A methionine at the end of a helix, just ahead of a short loop, marks the site on alkylhydroperoxidase that this nanobody was modelled against. All structures and binding effects described here were predicted computationally, and none is an experimental result.

Target: MYLKTVSDDEATGELAEVYEAERSDMGAVMNATRSLSARPDLAAPVEALLHQLRDGFSLGLEAFRMITLVVAKNVPSSYCSHVYFRGLSRFTGREKALAIQKDHRSAGLSEREVAMLDYAEQIAVDASRIDETHIERLRGVGFSDLEIADIAYAASFRSFLSRYFDAVGATAEPEFLDADEAVRATLSVGKA

Starting nanobody: QVQLQESGGGLVQAGGSLRLSCAASGTDLGGSRPGWYRQAPGKEREFVAAIMILGGTKYADSVKGRFTISRDNAKNTVYLQMNSLKPEDTAVYYCAVRYSRWFDSPRQIYWGQGTQVTVSS

Co-folded model of the target and the binder:
């Protein structure tokens, strides 16, 4: 952590509620969450947005996790890659999650899933290159405008979080690092 | 699908020990909050112990100092070591897996089938 953050003892108001909810859920406050407290009044709104987007995600949690992992690779973010490899593995198993992270086009995904992840990847790399043809491709594989908006929100919001965490020096907790050294090396796509 | 299989239950004398095991499939326990609950006849299911995602453990007051929860991530298995067993510990013990709001949308608990522990006087 490069910046001063709010400790558990110092937290008040909505920030204290966020910290308590996360301790109850995780056993401690995540480094990512604590990093948001460098600007204390924004931690709760940022977490609320994440929860609303994820909980109401029109394409379901597995798709949300695929988008998250692909974006984390391409920002790049080692922290988010380590954390959300675990999140995706719950749905796909470890082997498929690694295949998606390595190259989602060669991971046995449907044409629809590949189109979704191509779009999310482009948002992470350079959203200025997106035009109407990208949207027509997504419609062509059956996505509604609401679903496309959700992909764009998920990809953009992960990009925001991943960049902020690295900018302020949040690092992955040891508990999120895979036991396999080769897997850890693969997921260390950015900062060590 | 998440599947949980308990083993290690049985009959034991008061003061004795048992070790329960729960093998998980369809999920990585490292990304979850595995734990144990128990239900005595005529009573509601109650919390016993859990391993938190970011480390640390939680125990019900009635078992602190006697029970130890642990896990083996390589075997995707969680354990409950039960020492100094009392007749009051007699119950069906259920393995449970809970996910963080950071990884999953709703707070969902997945349950095993249960294993009987009987502590005789």
């Amino acid at each position: 952590m490069y910046l001063k953050t709010v400790s558990d003892d110092e937290a008040t108001g909505e920030l204290a509620e966020v910290y308590e909810a996360e301790r109850s859920d995780m056993g401690a406050v995540m480094n990512a969450t604590r990093s948001l407290s460098a600007r204390p009044d924004l931690a709760a709104p940022v977490e609320a947005l994440l929860h609303q987007l994820r909980d109401g995600f029109s394409l379901g949690l597995e798709a949300f996790r695929m988008i998250t992992l692909v974006v984390a690779k391409n920002v790049p973010s080692s922290y988010c890659s380590h954390v959300y490899f675990r999140g995706l593995s719950r749905f796909t198993g470890r082997e498929k999650a690694l295949a998606i992270q390595k190259d989602h086009r060669s991971a046995g995904l449907s044409e629809r899933e590949v189109a979704m992840l191509d779009y999310a990847e482009q948002i992470a790399v350079d959203a200025s290159r997106i035009d109407e043809t990208h949207i027509e491709r997504l419609r062509g594989v059956g996505f509604s405008d609401l679903e496309i908006a959700d992909i764009a929100y998920a990809a953009s919001f992960r990009s925001f979080l991943s960049r902020y965490f690295d900018a302020v020096g949040a690092t992955a907790e040891p508990e999120f690092l895979d036991a396999d050294e080769a897997v850890r090396a693969t997921l260390s796509v950015g900062k060590a | 699908q998440v599947q949980l299989q308990e083993s290690g239950g049985g009959l034991v004398q008061a003061g004795g020990s048992l070790r329960l095991s729960c093998a998980a499939s369809g999920t990585d326990l490292g990304g979850s909050r595995p734990g144990w609950y128990r239900q005595a006849p005529g009573k509601e299911r109650e919390f016993v112990a859990a391993i938190m995602i970011l480390g640390g453990t939680k125990y019900a007051d009635s078992v602190k100092g006697r029970f130890t929860i642990s896990r083996d991530n390589a075997k995707n298995t969680v354990y409950l070591q039960m020492n100094s067993l009392k007749p009051e510990d007699t119950a069906v013990y259920y393995c449970a897996v809970r996910y963080s709001r950071w990884f999953d949308s709703p707070r969902q608990i997945y349950w095993g089938q249960g294993t009987q522990v009987t502590v005789s006087s």

Numbering is sequential along each chain. Mutated positions belong to the nanobody and their contact partners to the target. The template is the running best design.

## Round 1

The mutations were D to Y at position 28, L to N at 54, Y to D at 99 and D to Q at 104. D28 and D104 had formed salt bridges with R86 and R90, L54 had nestled against M26, A28, M30, E173 and F176, and Y99 had rested on R90. The variant came out far behind in the prediction, without a reliable pose. Losing two acids and a hydrophobic anchor may have contributed.

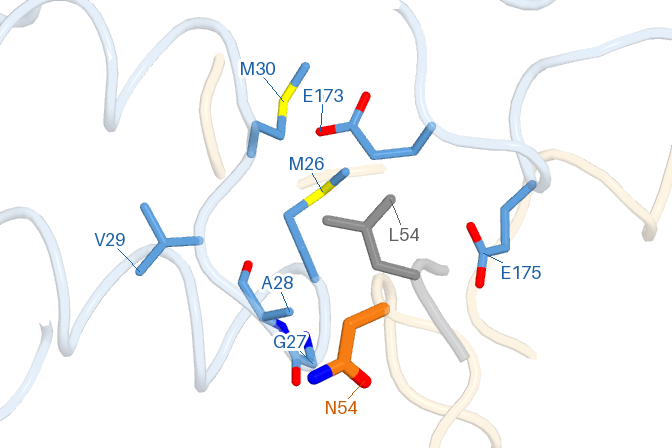
L to N at position 54, overlaid on the template pose near target M26, M30 and E173, with the old side chain gray, the new orange and the target blue. These views use one predicted model apiece and draw its polar contacts as dashes; only those that persist from model to model count as bonds in the text.

## Round 2

M changed to Y at position 52, F to Y at 103 and D to S at 104. M52 had touched M26 and G27, F103 had contacted V83 and F176, and D104 had paired with R90. A large predicted loss followed, with no dependable placement to explain it.

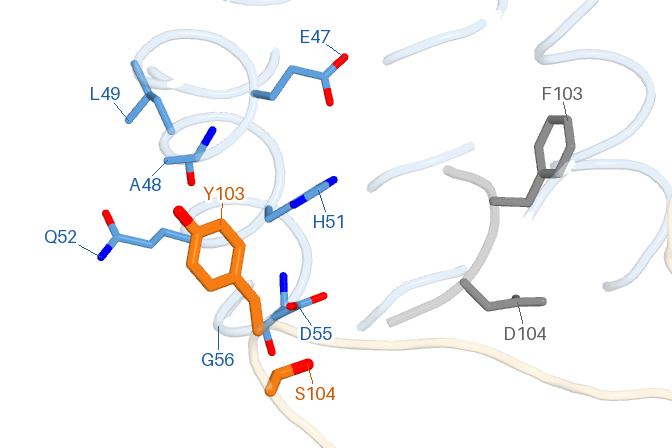
F to Y at position 103 and D to S at 104, overlaid on the template pose near target H51 and D55.

## Round 3

Three CDR3 residues changed: W to L at position 102, F to Y at 103 and S to P at 105. W102 had lain against E22, M30 and L50, F103 against V83 and F176, and S105 had hydrogen-bonded to D55. This design came out ahead in the prediction and became the template.

L102 sat among M30, V83, Y84 and F176, Y103 added a hydrogen bond to the V83 backbone, and P105 met L61. Leucine may have suited this hydrophobic pocket better, although no mutation was isolated.

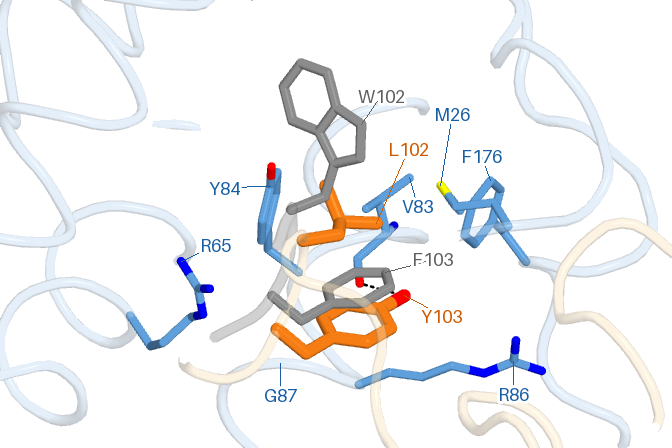
W to L at position 102 and F to Y at 103, with target V83, Y84 and F176.

## Round 4

M became Y at position 52, D became S at 104 and Q became P at 108. M52 had touched M26 and G27, D104 had bridged to R90, and Q108 had lacked a steady partner. The predicted loss was large. Y52 also reached D25, but S104 only grazed L61, and nanobody Y103 lost its backbone bond to R65. The missing polar contacts may have mattered on this template.

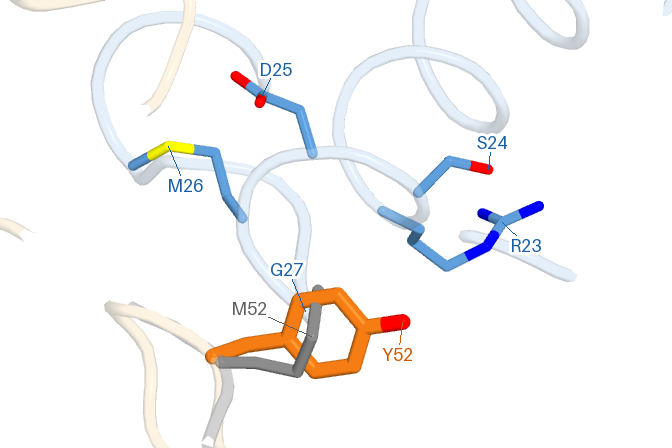
M to Y at position 52, with target D25, M26 and G27.

## Round 5

This round combined L to P at position 54, Y to M at 103 and D to L at 104. L54 had bonded to M26 backbone to backbone, Y103 to the V83 backbone, and D104 had paired with R90. The design fell far behind in the prediction and had no credible pose. Proline lacks a backbone NH, and the other replacements removed polar groups, so all three were suspects.

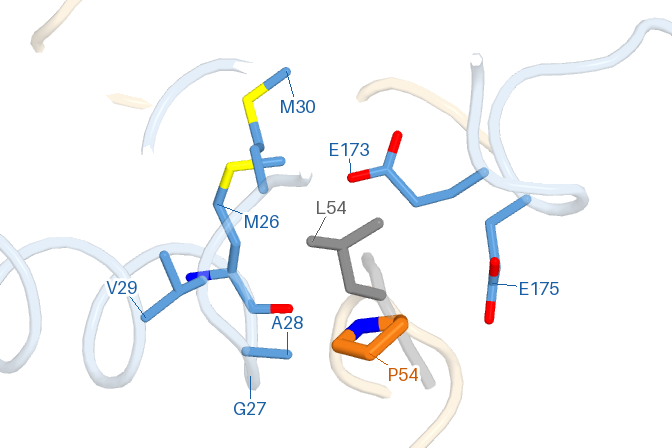
L to P at position 54, overlaid on the template pose near target M26 and A28.

## Round 6

The mutations were G to N at position 30, L to K at 54, G to R at 55 and L to Y at 102. G30 had made a backbone bond to R86, G55 had brushed G27 and E175, and both leucines had contacted M30 and F176. The result was a large predicted loss and an uncertain pose. Polar groups may have fitted poorly at the leucine positions.

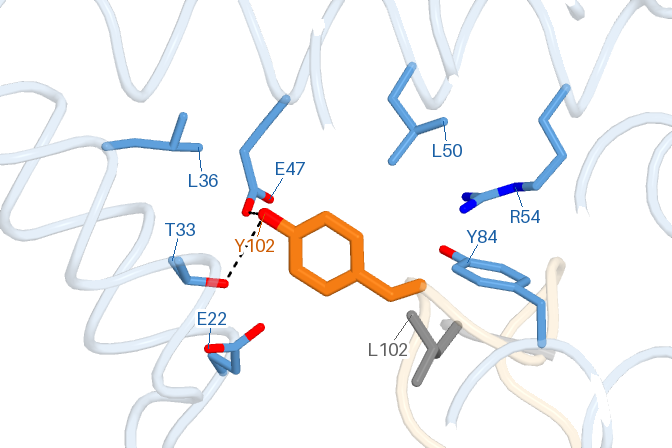
L to Y at position 102, with target L50, R54 and Y84.

## Round 7

L changed to F at position 102, Y to H at 103 and D to T at 104. These residues had engaged, respectively, the hydrophobic pocket, the V83 backbone and R90. The variant came out far behind in the prediction. Its placement was too uncertain to reveal a cause.

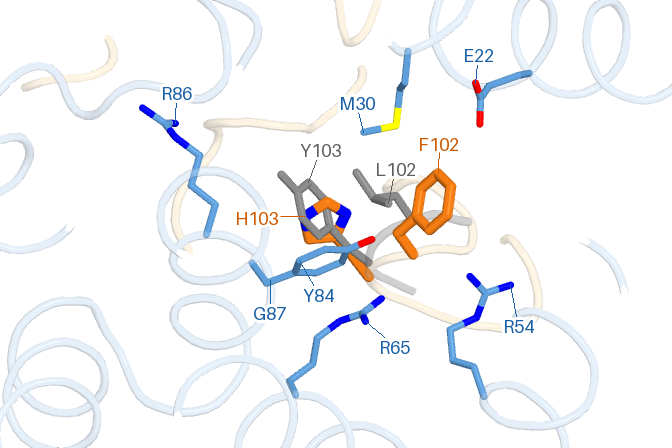
L to F at position 102 and Y to H at 103, with target M30, R65 and Y84.

## Round 8

Next came I to E at position 53, G to L at 55 and Y to E at 110. I53 had leaned on M26 and bonded to its backbone, G55 had skimmed G27 and E175, and Y110 had hydrogen-bonded to R90. A large loss was predicted, with no settled pose. An acid beside the methionine was one plausible liability.

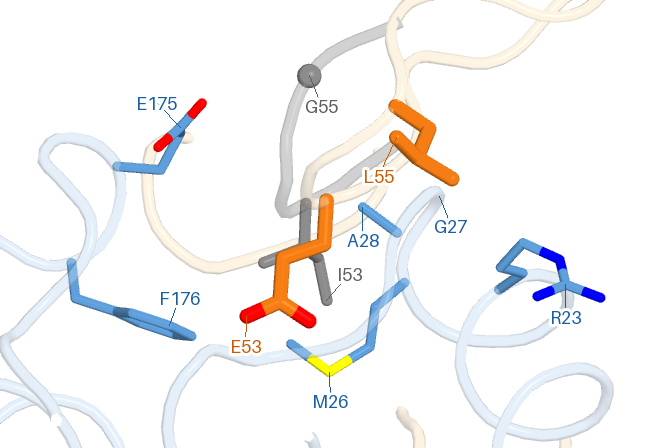
I to E at position 53 and G to L at 55, overlaid on the template pose near target M26 and E175.

## Round 9

D became Y at position 28, G became N at 31 and Y became W at 103. In this template D28 had paired with R94, G31 had grazed R86, and Y103 had lain along V83, R86 and G87. The design came out level in the prediction, and the template stayed. Y28 found no steady partner, N31 hydrogen-bonded to R86, and W103 kept the bonds to R65 and V83 while reaching Y84 and F176. Gains and losses may have cancelled.

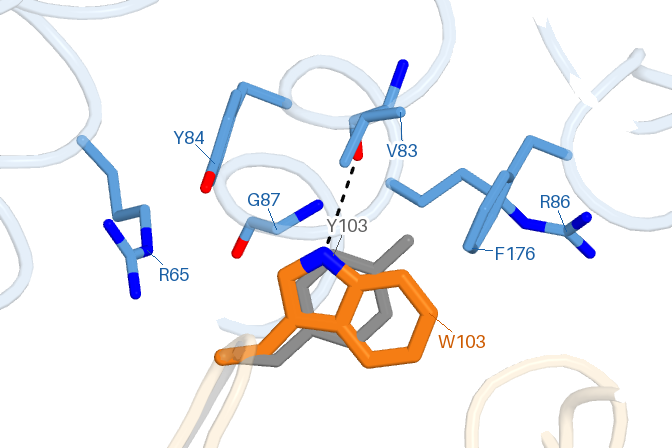
Y to W at position 103, with target V83, Y84 and F176.

## Round 10

The mutations were D to R at position 28, R to W at 101 and D to E at 104. The old residues had formed salt bridges with R94, D55 and R90, respectively. The outcome was a predicted loss. E104 kept its bridge, but R28 faced the like-charged R94, and W101 lay on D25, H51 and R54 without pairing with D55. Poorer charge matching was a likely cause.

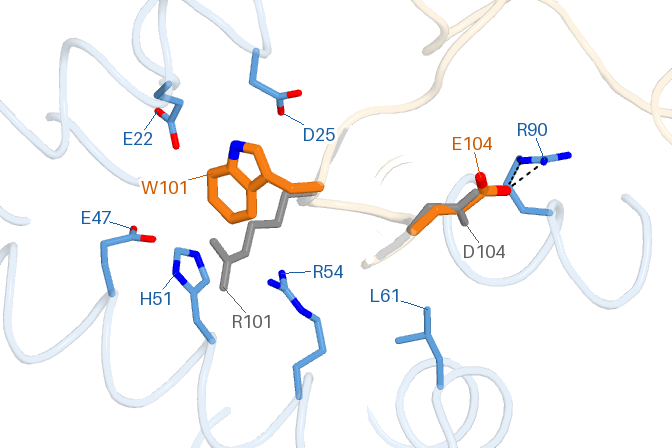
R to W at position 101 and D to E at 104, with target H51, R54 and R90.

## Round 11

Y changed to D at position 99, R to I at 101, L to I at 102 and Y to W at 110. Both tyrosines had contacted R90, R101 had paired with D55, and L102 had occupied the pocket. The prediction put this variant far behind, with no trustworthy pose. Removing the arginine again may have contributed.

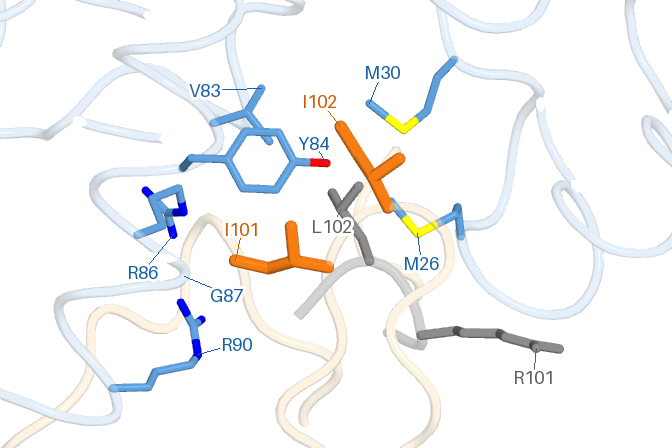
R to I at position 101 and L to I at 102, with target M30, V83 and Y84.

## Round 12

This round introduced L to I at position 54, Y to K at 99 and S to T at 100. L54 had covered the patch around M26, Y99 had rested on R90, and S100 had hydrogen-bonded to D25. The predicted loss was large and the pose unresolved. Lysine near R90 may have been repelled.

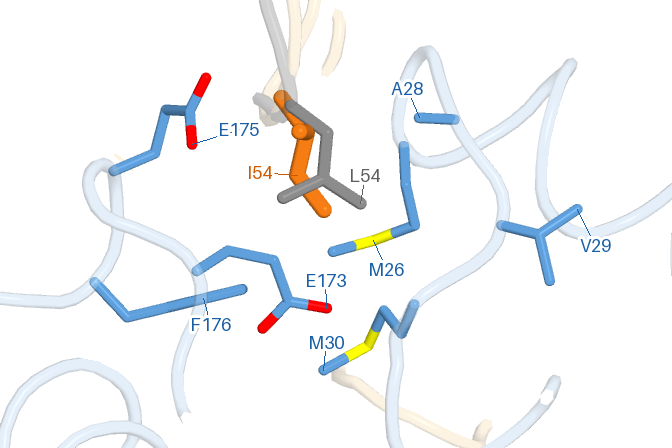
L to I at position 54, with target M26, M30 and F176.

## Round 13

The mutations were R to K at position 33, M to Y at 52, Y to E at 99 and L to F at 102. R33 had grazed S24, M52 had touched M26 and G27, Y99 had contacted R90, and L102 had filled the pocket. A predicted gain made this the template.

K33 formed a salt bridge with D25, Y52 kept the methionine's contacts, and E99 only brushed R90. F102 stayed in the pocket and added backbone bonds to D25 and R54. These polar contacts may have helped. Y52 and F102 had both appeared in losing variants, so accompanying mutations probably mattered.

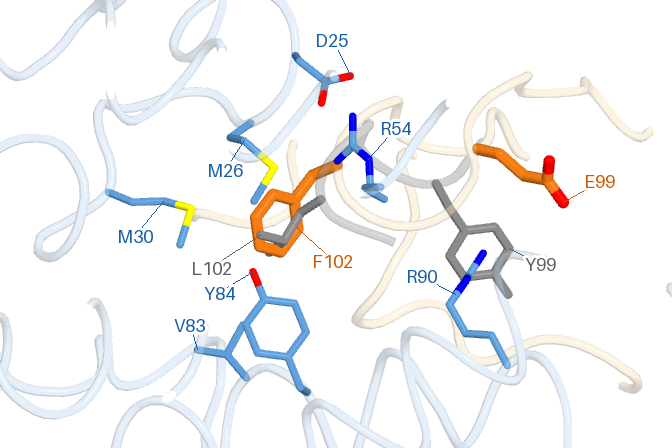
L to F at position 102 and Y to E at 99, with target D25, R54 and R90.

## Round 14

Y became W at position 52, L became I at 54 and S became N at 100. Y52 and L54 had both contacted M26, and S100 had bonded to D25. The design finished far behind in the prediction, lacking a reliable pose. Every variant replacing L54 had lost, suggesting a need for its shape, although it never changed alone.

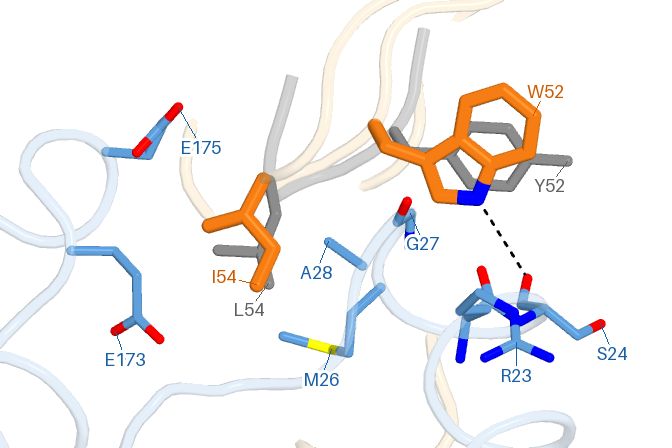
L to I at position 54 and Y to W at 52, overlaid on the template pose near target M26 and G27.

## Round 15

F reverted to L at position 102, alongside D to S at 104 and Q to P at 108. F102 had occupied the pocket, D104 had paired with R90, and Q108 had made no steady contact. The variant came out ahead in the prediction and was carried forward.

L102 regained F176, S104 made a backbone bond to R54, and P108 stayed unengaged. Nanobody K33 traded its salt bridge for a bond to the S24 backbone. The mutations at 104 and 108 had lost in round 4, but here nanobody E99 paired with R90, perhaps making D104 dispensable.

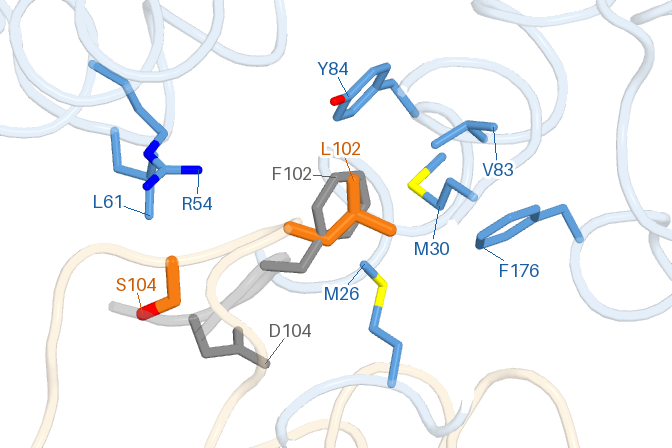
F to L at position 102 and D to S at 104, with target R54, Y84 and F176.

## Round 16

The mutations were G to S at position 30, Y to F at 52, L to Y at 102 and P to G at 105. G30 had grazed R86, Y52 had touched M26 and G27, L102 had filled the pocket, and P105 had rested on D55 and L61. A large predicted loss resulted. S30 and F52 kept similar contacts, but Y102 lost V83, Y84 and F176, and G105 barely reached L61. Poorer pocket filling and a looser loop were plausible causes.

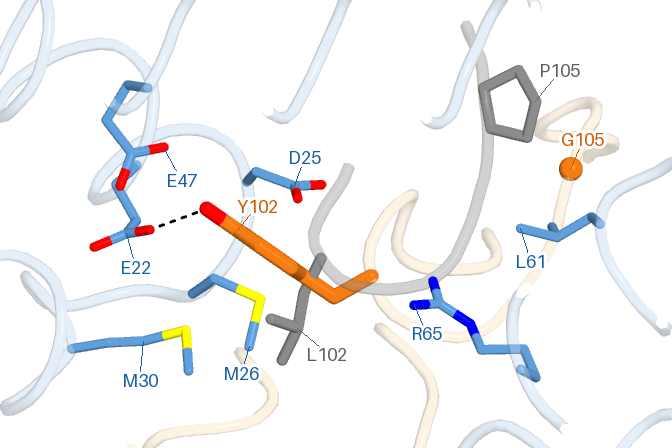
L to Y at position 102 and P to G at 105, with target M26, M30 and L61.

## The resulting design

The round 15 design was the best overall, far ahead of the start in the prediction and with a confidently modelled interface. It carried K33, Y52, E99, L102, Y103, S104, P105 and P108.

Final nanobody: QVQLQESGGGLVQAGGSLRLSCAASGTDLGGSKPGWYRQAPGKEREFVAAIYILGGTKYADSVKGRFTISRDNAKNTVYLQMNSLKPEDTAVYYCAVRESRLYSPPRPIYWGQGTQVTVSS

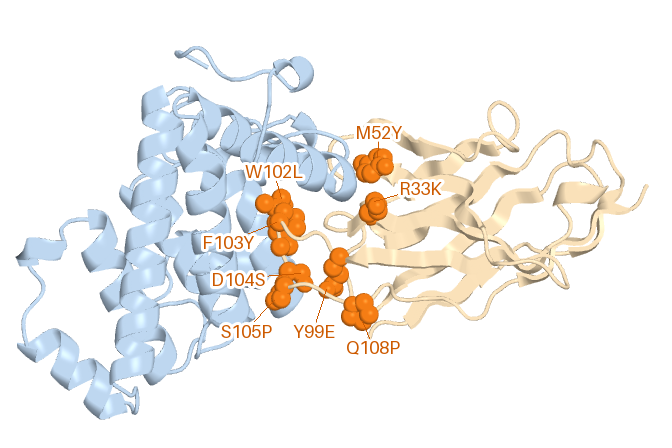
The final complex, with the target pale blue, the nanobody pale orange and side chains differing from the start as orange spheres.

The predictions favored leucines at nanobody positions 54 and 102 against the target's hydrophobic surface around M26, M30 and F176, with phenylalanine also accepted at 102. They favored tyrosine, or possibly tryptophan, at 103 to bond with the target's V83 backbone, and proline at 105 against target L61. Around this core, the preferred designs kept serine at 100 for target D25, arginine at 101 for target D55, and an acid at 99 or 104 for target R90.

The models disfavored variants that replaced L54 or R101, put tyrosine at 102, or left target R90 without an acidic partner. Because mutations always came in groups, these preferences remain inferences.